The target is a bacterial DUF86 domain-containing protein.

Target sequence: MINKTLIKDRLVLLDNYLDALRSLASLPKNAFMSDKRNAAATESFLRRSLEAIFDIGRHILAKSGRMDMAAEYKAIAKGLEDIGVVDTALSEKLVQMAGYRNRLVHMYGIISDEELYDIITTELGDIREFIAAIKEYIN

Starting binder sequence: QSPGWGSGIREFIIKAFKKLIKMAKDEGDFEEASQLQDELNNFLNDSDIDYDEIIEMLIKYYARYEKRKKKKKQ

Modelled complex:
């Protein structure tokens, strides 16, 4: 049985992380780049957001009898599509997000501040779409 | 339509290779530095390479050099 309270708690965290990321993205690029603390905060909130997304996905798959797809993030994305929680377009974005989380965790020092800024100014809509898909699923 | 979470991945891969090659040379591991340079050249000249496969390889090299740094600090 899906634990809706756990999912709702994770969605609250994700909403908070998204708000922080939108605030960082609202800075002009030169202001963002001028303070190394902006990139550090961006990395932290992005990593936490992506981890929360895949934690929610893993929980849903485990409770739906699909623990076979819960072992790695790319499989979680496809599993959520298979059971109808996300559509194909969002599933493909989740696969990309899994790869990006891998770079954040294992190779953060290679990701430039400019790339972090580009991501938060262009890709945060995918996080909003995931939140909306989960809210619809548990409603 | 957003450009995607992988829009900077090519530049990331090149930077990661260059960092690893420098780390290998700094450790005196010139055979590995030469192998990494060959892999970088293959990446630059091959439009069909799977970026996920290259990233996984780079993570393995990076993890190995991080272990060496820990041993050296002891």

Nothing here has been tested in an assay: all structures and all effects on binding are computed predictions.

## Gly6 and Ile9

The first variant changes the binder's Gly6 to Asn, in the N-terminal loop, and Ile9 to Arg, in helix 1. Both old residues graze the target's Arg103, and Gly6 also brushes its Gln96. Interaction with the target is predicted to be favoured, and the variant becomes the current lead. Asn6 rests against Gln96, while Arg9 remains peripheral. A side chain at position 6 may add useful contact, though the substitutions are not tested separately.

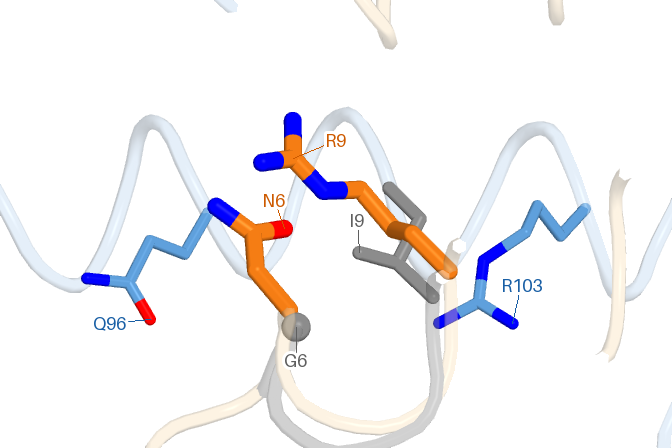
Gly6 to Asn and Ile9 to Arg near target Gln96 and Arg103, with old side chains gray, new ones orange and target residues blue. Only one of the repeated predictions is pictured each time, with dashes for its possible hydrogen bonds; some don't hold up in repeat predictions, and the text doesn't count them.

## Trp5 and Phe12

Trp5 is changed to Ile and Phe12 to Asp. From the loop, Trp5 reaches the target's Leu46, Leu50, Gln96, Met97, Tyr100, Ile119 and Glu123. It also hydrogen-bonds to Asp126 and, through the backbone, to Gln96 and Arg103. Phe12, in helix 1, covers target Arg103, Met107, Ile110 and Ile111. The modelled hold on the target loosens greatly. No reliable bound arrangement emerges, probably because two largely nonpolar patches lose their aromatic partners together.

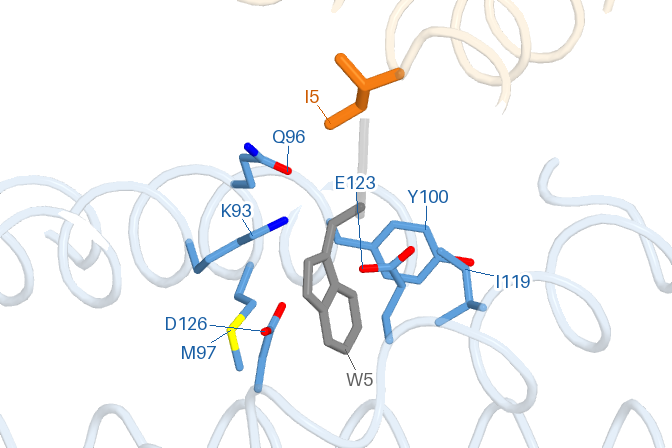
Trp5 to Ile, overlaid on the earlier design's pose, near target Met97, Tyr100 and Asp126.

## Ser2, Trp5 and Phe12

Ser2, which hydrogen-bonds to the target's Glu123, is changed to Glu, and the aromatic residues Trp5 and Phe12 both to Tyr. The variant is predicted to associate less readily than the current lead. Tyr5 keeps much of the tryptophan's contact but misses target Leu46, Leu50 and Asp126. Tyr12 loses the target's Met107, and Glu2 finds no stable partner. A single ring may be too small for the tryptophan site, although any of the substitutions could contribute.

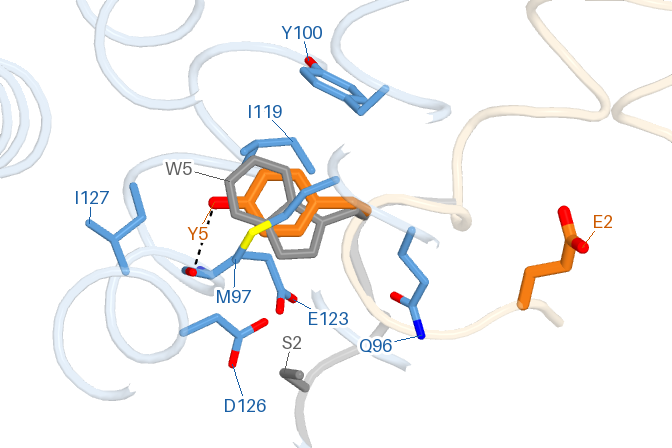
Trp5 to Tyr and Ser2 to Glu, with target Met97, Tyr100, Glu123 and Asp126.

## Ala16, Asp52 and Tyr62

Ala16 in helix 1 is changed to Phe, and in helix 3 Asp52 to Gln and Tyr62 to Lys. Ala16 and Tyr62 both touch the target's Met107, while Asp52 forms a salt bridge with its Lys74. Binding is predicted to be strongly disfavoured. Phe16 and Lys62 still reach Met107, and Lys62 hydrogen-bonds to the backbone of target His106. However, neutral Gln52 loses the salt bridge, and the binder's Phe12 and Ile59 slip off Met107. Lost charge pairing and disturbed packing are both plausible causes.

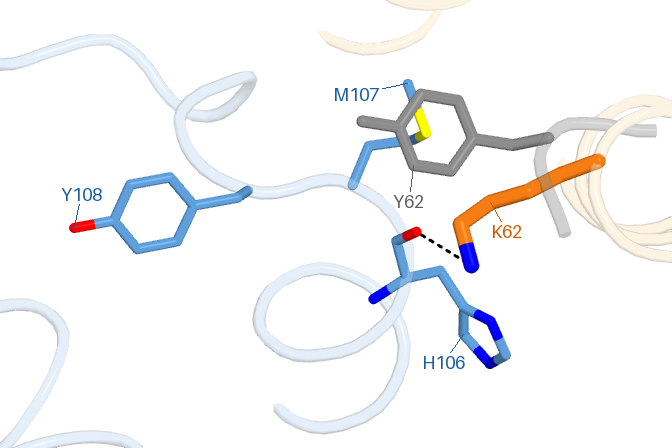
Tyr62 to Lys beside target His106, Met107 and Tyr108.

## Trp5 and Asn6

Trp5, lodged among the target's Leu46, Leu50, Met97 and Tyr100, is changed to Arg, and Asn6, against its Gln96, to Gln. The predicted grip weakens sharply, and no bound pose can be assigned with confidence. Arginine is long, but it probably cannot replace a broad indole ring, and burying its charge among nonpolar residues would be costly. The effect of Gln6 cannot be separated.

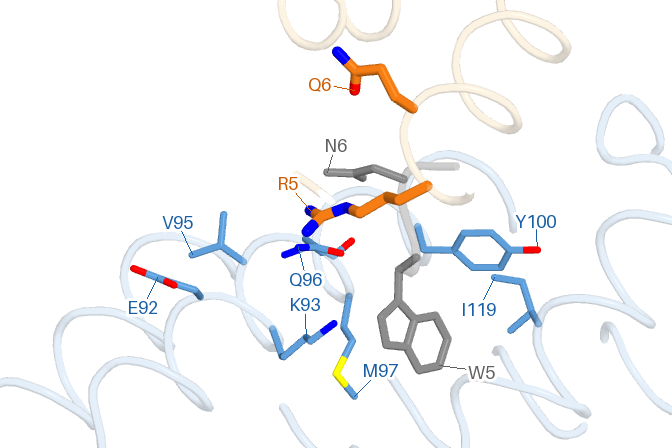
Trp5 to Arg and Asn6 to Gln, overlaid on the earlier design's pose, near target Gln96, Met97 and Tyr100.

## Lys15 and Glu27

In helix 1, Lys15 is changed to Arg and Glu27 to Met. Lys15 lies against the target's Ile110 and hydrogen-bonds to its backbone, whereas Glu27 has no lasting target contact. The variant is expected to associate about as readily as the current lead, which is retained. Arg15 keeps the hydrogen bond and shifts its packing to target Ser112, and Met27 stays out of the interface. Either basic side chain seems able to supply this bond.

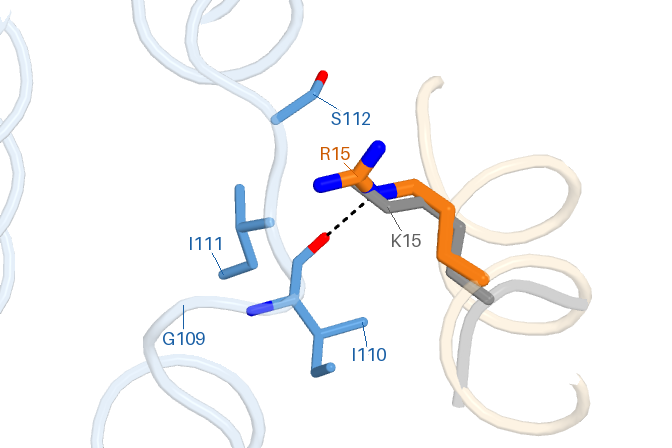
Lys15 to Arg beside target Ile110 and Ser112.

## Trp5, Asn6 and Ala16

Trp5 is changed to His, Asn6 to Leu and Ala16 to Ile. The first two occupy the region around the target's Gln96, and Ala16 touches its Met107. The computed interaction is heavily disfavoured, with no dependable placement of the binder. Histidine's small, polar ring is probably a poor substitute for indole, though the other substitutions may share responsibility.

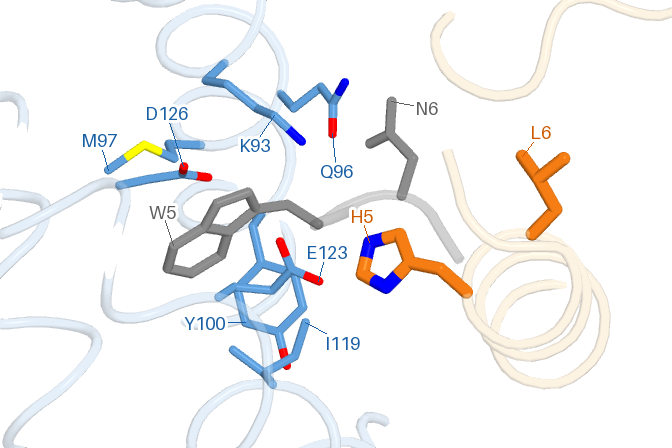
Trp5 to His and Asn6 to Leu, overlaid on the earlier design's pose, near target Gln96, Met97 and Tyr100.

## Phe12

Phe12, which spans the target's Arg103, Met107, Ile110 and Ile111, is changed to Lys on its own. The hold is predicted to loosen greatly. Lys12 leaves that patch for a salt bridge with target Glu115, and the binder's Trp5 and Lys15 lose their backbone hydrogen bonds to Arg103 and Ile110, respectively. An ion pair apparently cannot repay the loss of nonpolar packing here.

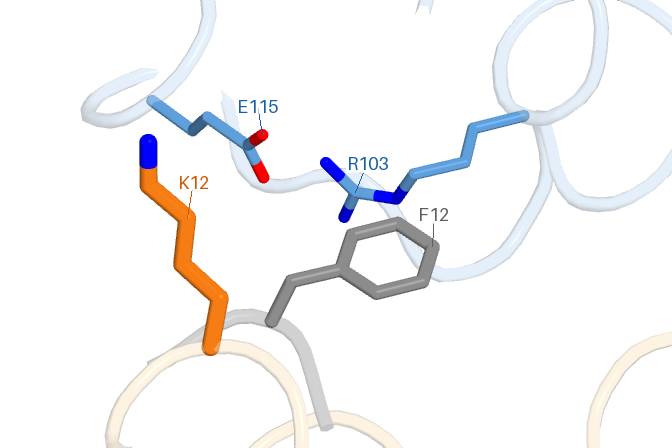
Phe12 to Lys near target Arg103 and Glu115, with the old binder overlaid on the new pose.

## Gly8, Phe12 and Ile55

Phe12 to Lys is now combined with Gly8 to Arg in helix 1 and Ile55 to Glu in helix 3. Gly8 only skims the target's Arg103 and Glu115, while Ile55, like Phe12, rests on Arg103. The variant is predicted to associate less readily than the current lead. Salt bridges join binder Arg8 to target Asp118, Lys12 to Glu115, and Glu55 to Arg103, but the binder's Arg9 now sits near the like charges of target Lys74 and Arg103. The deficit is smaller than with Lys12 alone, suggesting partial compensation by the added pairs.

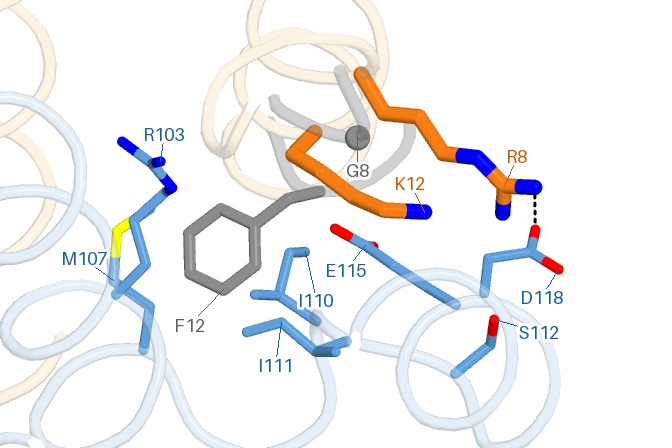
Phe12 to Lys and Gly8 to Arg, with target Arg103, Ile110, Glu115 and Asp118.

## Phe12, Asp52 and Ile59

Phe12 is changed to Met, Asp52 to Glu and Ile59 to Val. Phe12 covers the target patch around Ile111, Asp52 pairs with target Lys74, and Ile59 in helix 3 meets target Asn102, His106 and Met107. Interaction is strongly disfavoured in the model. Val59 keeps those partners, but Met12 misses Ile111 and Glu52 loses the salt bridge despite retaining its charge. Shape and length may matter as much as chemical class, although no single substitution can be blamed.

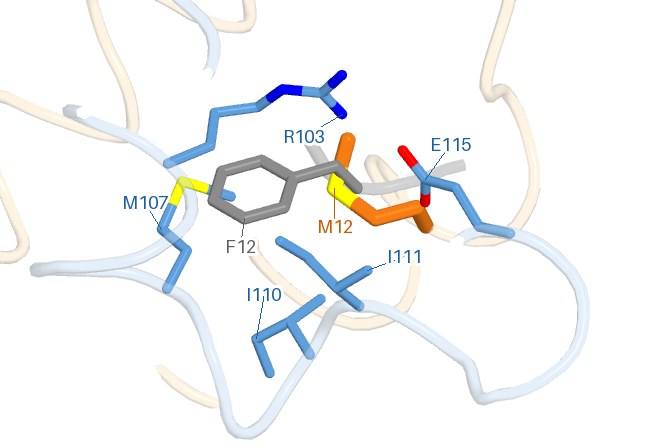
Phe12 to Met, with target Arg103, Met107, Ile110 and Ile111.

## Lys15

Lys15, hydrogen-bonded to the backbone of the target's Ile110, is changed to Arg with no accompanying substitution. The predicted hold is essentially unchanged, and the current lead stands. Arg15 again preserves the bond and leans on target Ser112, so the two residues appear interchangeable in this background.

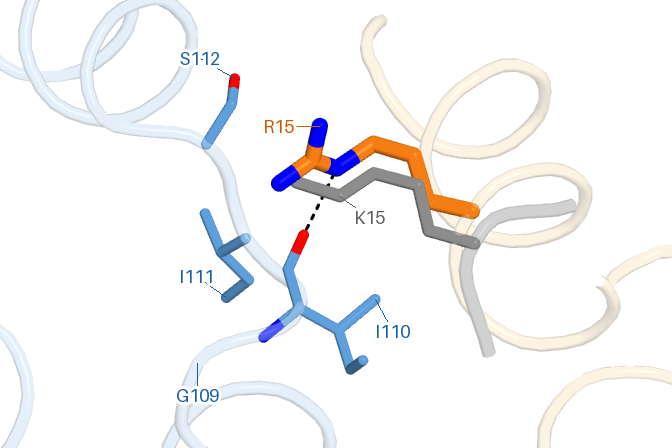
Lys15 to Arg, with target Gly109, Ile110, Ile111 and Ser112.

## Ser2, Lys15 and Lys60

Ser2 is changed to Glu, Lys15 to Arg and Lys60 to Pro. Ser2 and Lys15 hydrogen-bond to the target's Glu123 and Ile110, respectively, while Lys60 in helix 3 has no steady partner on the target. The variant is predicted to associate more readily and becomes the current lead. Arg15 keeps its bond and adds a salt bridge to target Glu115, and the binder's Glu56 gains a hydrogen bond to target Asn102. Neither Glu2 nor Pro60 makes lasting contact. Since Arg15 alone is neutral, its companions may act indirectly, perhaps by adjusting the binder's geometry.

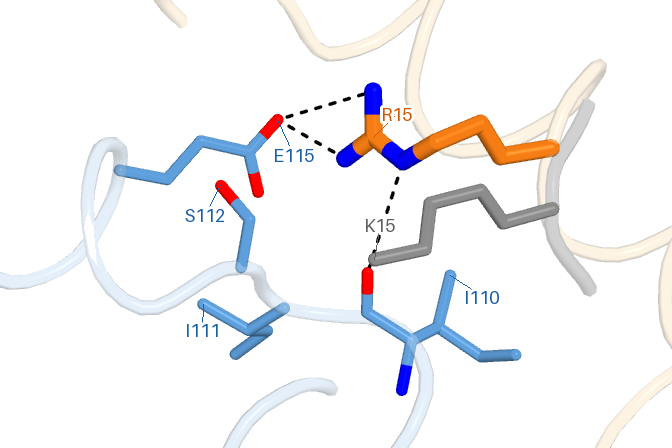
Lys15 to Arg near target Ile110 and Glu115.

## Gly4, Phe12 and Glu56

Gly4 is changed to Phe, Phe12 to Gln and Glu56 to Arg. Gly4, in the loop, lightly touches the target around Glu123, Phe12 covers its Met107 patch, and Glu56 in helix 3 bonds to its Asn102. Binding is predicted to be disfavoured. Phe4 lies against Glu123, and Gln12 hydrogen-bonds to target Arg103 and Glu115 but gives up Met107. Arg56 loses its partner, and the binder's Trp5 loses target Leu50. New polar bonds seem insufficient to offset these combined losses.

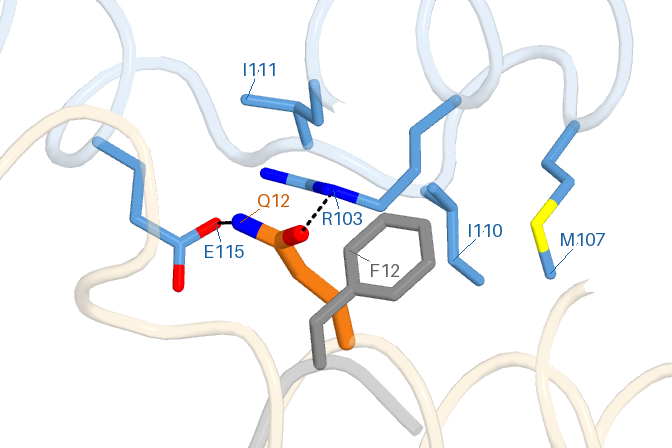
Phe12 to Gln, with target Arg103, Met107, Ile110, Ile111 and Glu115.

## Lys19

Lys19 in helix 1, which lies against the target's Ile110, is changed to Tyr. The modelled hold tightens, and this variant becomes the current lead. Tyr19 touches the same residue, so the pattern of contacts does not explain the gain. A rigid aromatic face may simply cover isoleucine better than a flexible, charged chain does.

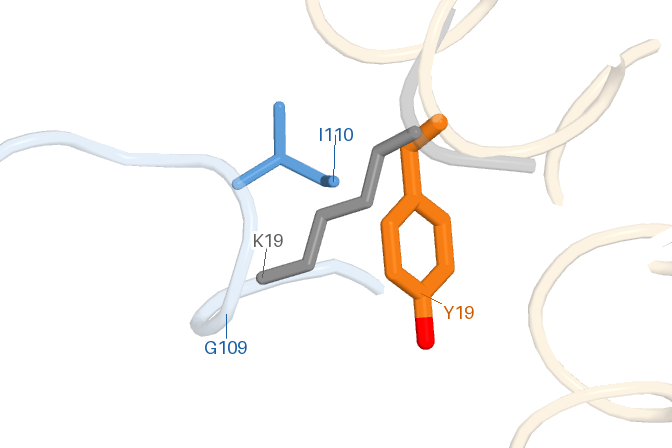
Lys19 to Tyr beside target Gly109 and Ile110.

## Trp5

Trp5, whose contacts now include the target's Ile127, is changed to Ile alone. The variant is expected to associate less readily than the current lead. Ile5 retains target Gln96, Met97 and Tyr100, but loses the rest of the site, including Leu46, Leu50, Ile127 and the bond to Asp126. New contacts from the binder's Gly4 and Asn6 do not make up the difference. Hydrophobicity evidently is not enough without the indole's reach and hydrogen-bond donor.

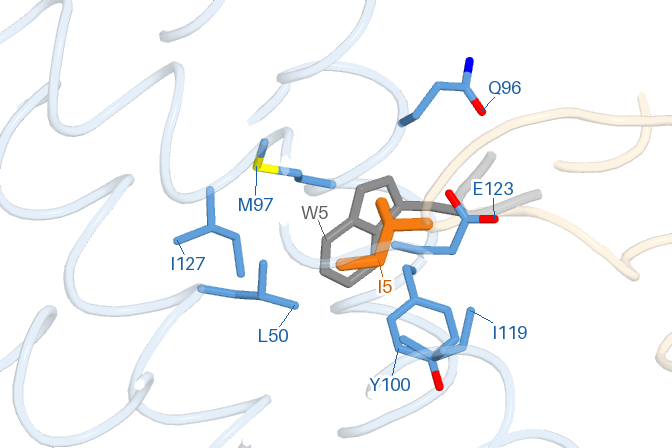
Trp5 to Ile, with target Leu50, Gln96, Met97, Tyr100 and Ile127.

## Glu27, Asp38 and Lys72

Glu27 is changed to Ala, Asp38 to Lys and Lys72 to Arg, one in each helix. None is in steady contact with the target. Interaction is predicted to be about unaffected, and the current lead is kept. The new residues also stay clear of the target, which probably explains why even a charge reversal is tolerated.

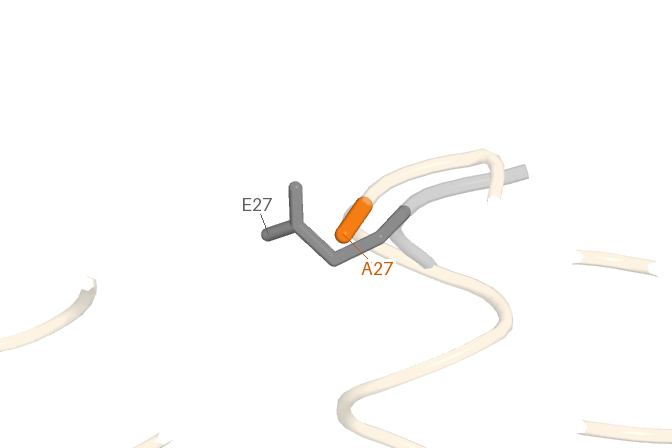
Glu27 to Ala, with no target residue close enough to be drawn.

## Arg9, Arg15 and Tyr62

Arg9 is changed to Lys, Arg15 to Leu and Tyr62 to Phe. Arg9 grazes the target's Arg103 and Glu115, and Arg15 bonds to Glu115 and the Ile110 backbone. Tyr62 contacts target His106, Met107 and Ile110 and hydrogen-bonds to the backbone of Gly109. The computed hold loosens greatly. Lys9 has no stable partner, Leu15 only brushes Ile110, and Phe62 loses both His106 and the Gly109 bond. Removing polar links to this target loop is the likely cause, though the individual shares are unknown.

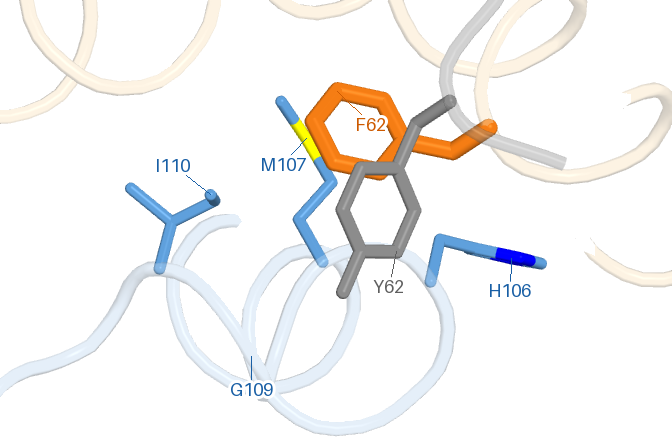
Tyr62 to Phe, with target His106, Met107, Gly109 and Ile110.

## What the target asks of a binder

The best design carries Ser2 to Glu, Gly6 to Asn, Ile9 to Arg, Lys15 to Arg, Lys19 to Tyr and Lys60 to Pro. It is predicted to bind far better than the starting design, with a confidently modelled interface.

Final binder sequence: QEPGWNSGRREFIIRAFKYLIKMAKDEGDFEEASQLQDELNNFLNDSDIDYDEIIEMLIPYYARYEKRKKKKKQ

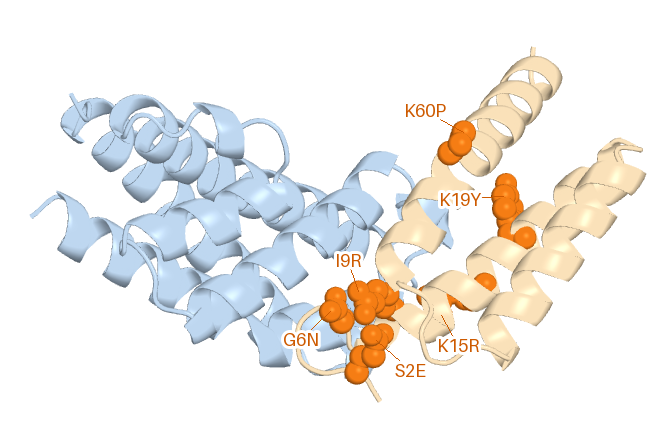
The final complex, with the target pale blue, the binder pale orange and side chains that differ from the start as orange spheres.

The predictions favour two aromatic anchors on the binder. Trp5 reaches the target's Leu46, Leu50, Met97, Tyr100 and Ile127 while hydrogen-bonding to Asp126, and Phe12 covers its Arg103, Met107, Ile110 and Ile111. Every variant that replaces either fares worse, and single substitutions confirm the preference over Ile5 and Lys12.

Around the target's Met107 and Ile110, the predictions favour nonpolar packing edged with hydrogen bonds. Tyrosine improves on lysine at binder position 19, and Ala16, Leu58 and Ile59 complete the packing. A basic residue at 15 and the hydroxyl of Tyr62 tie down the target backbone, while Asp52 pairs with target Lys74. The evidence for keeping these polar links comes from combined substitutions and is less certain.

The changes to avoid are shrinking Trp5, trading Phe12's packing for charges or hydrogen bonds, and assuming that a conservative replacement, such as Asp52 to Glu or Tyr62 to Phe, will preserve a polar contact.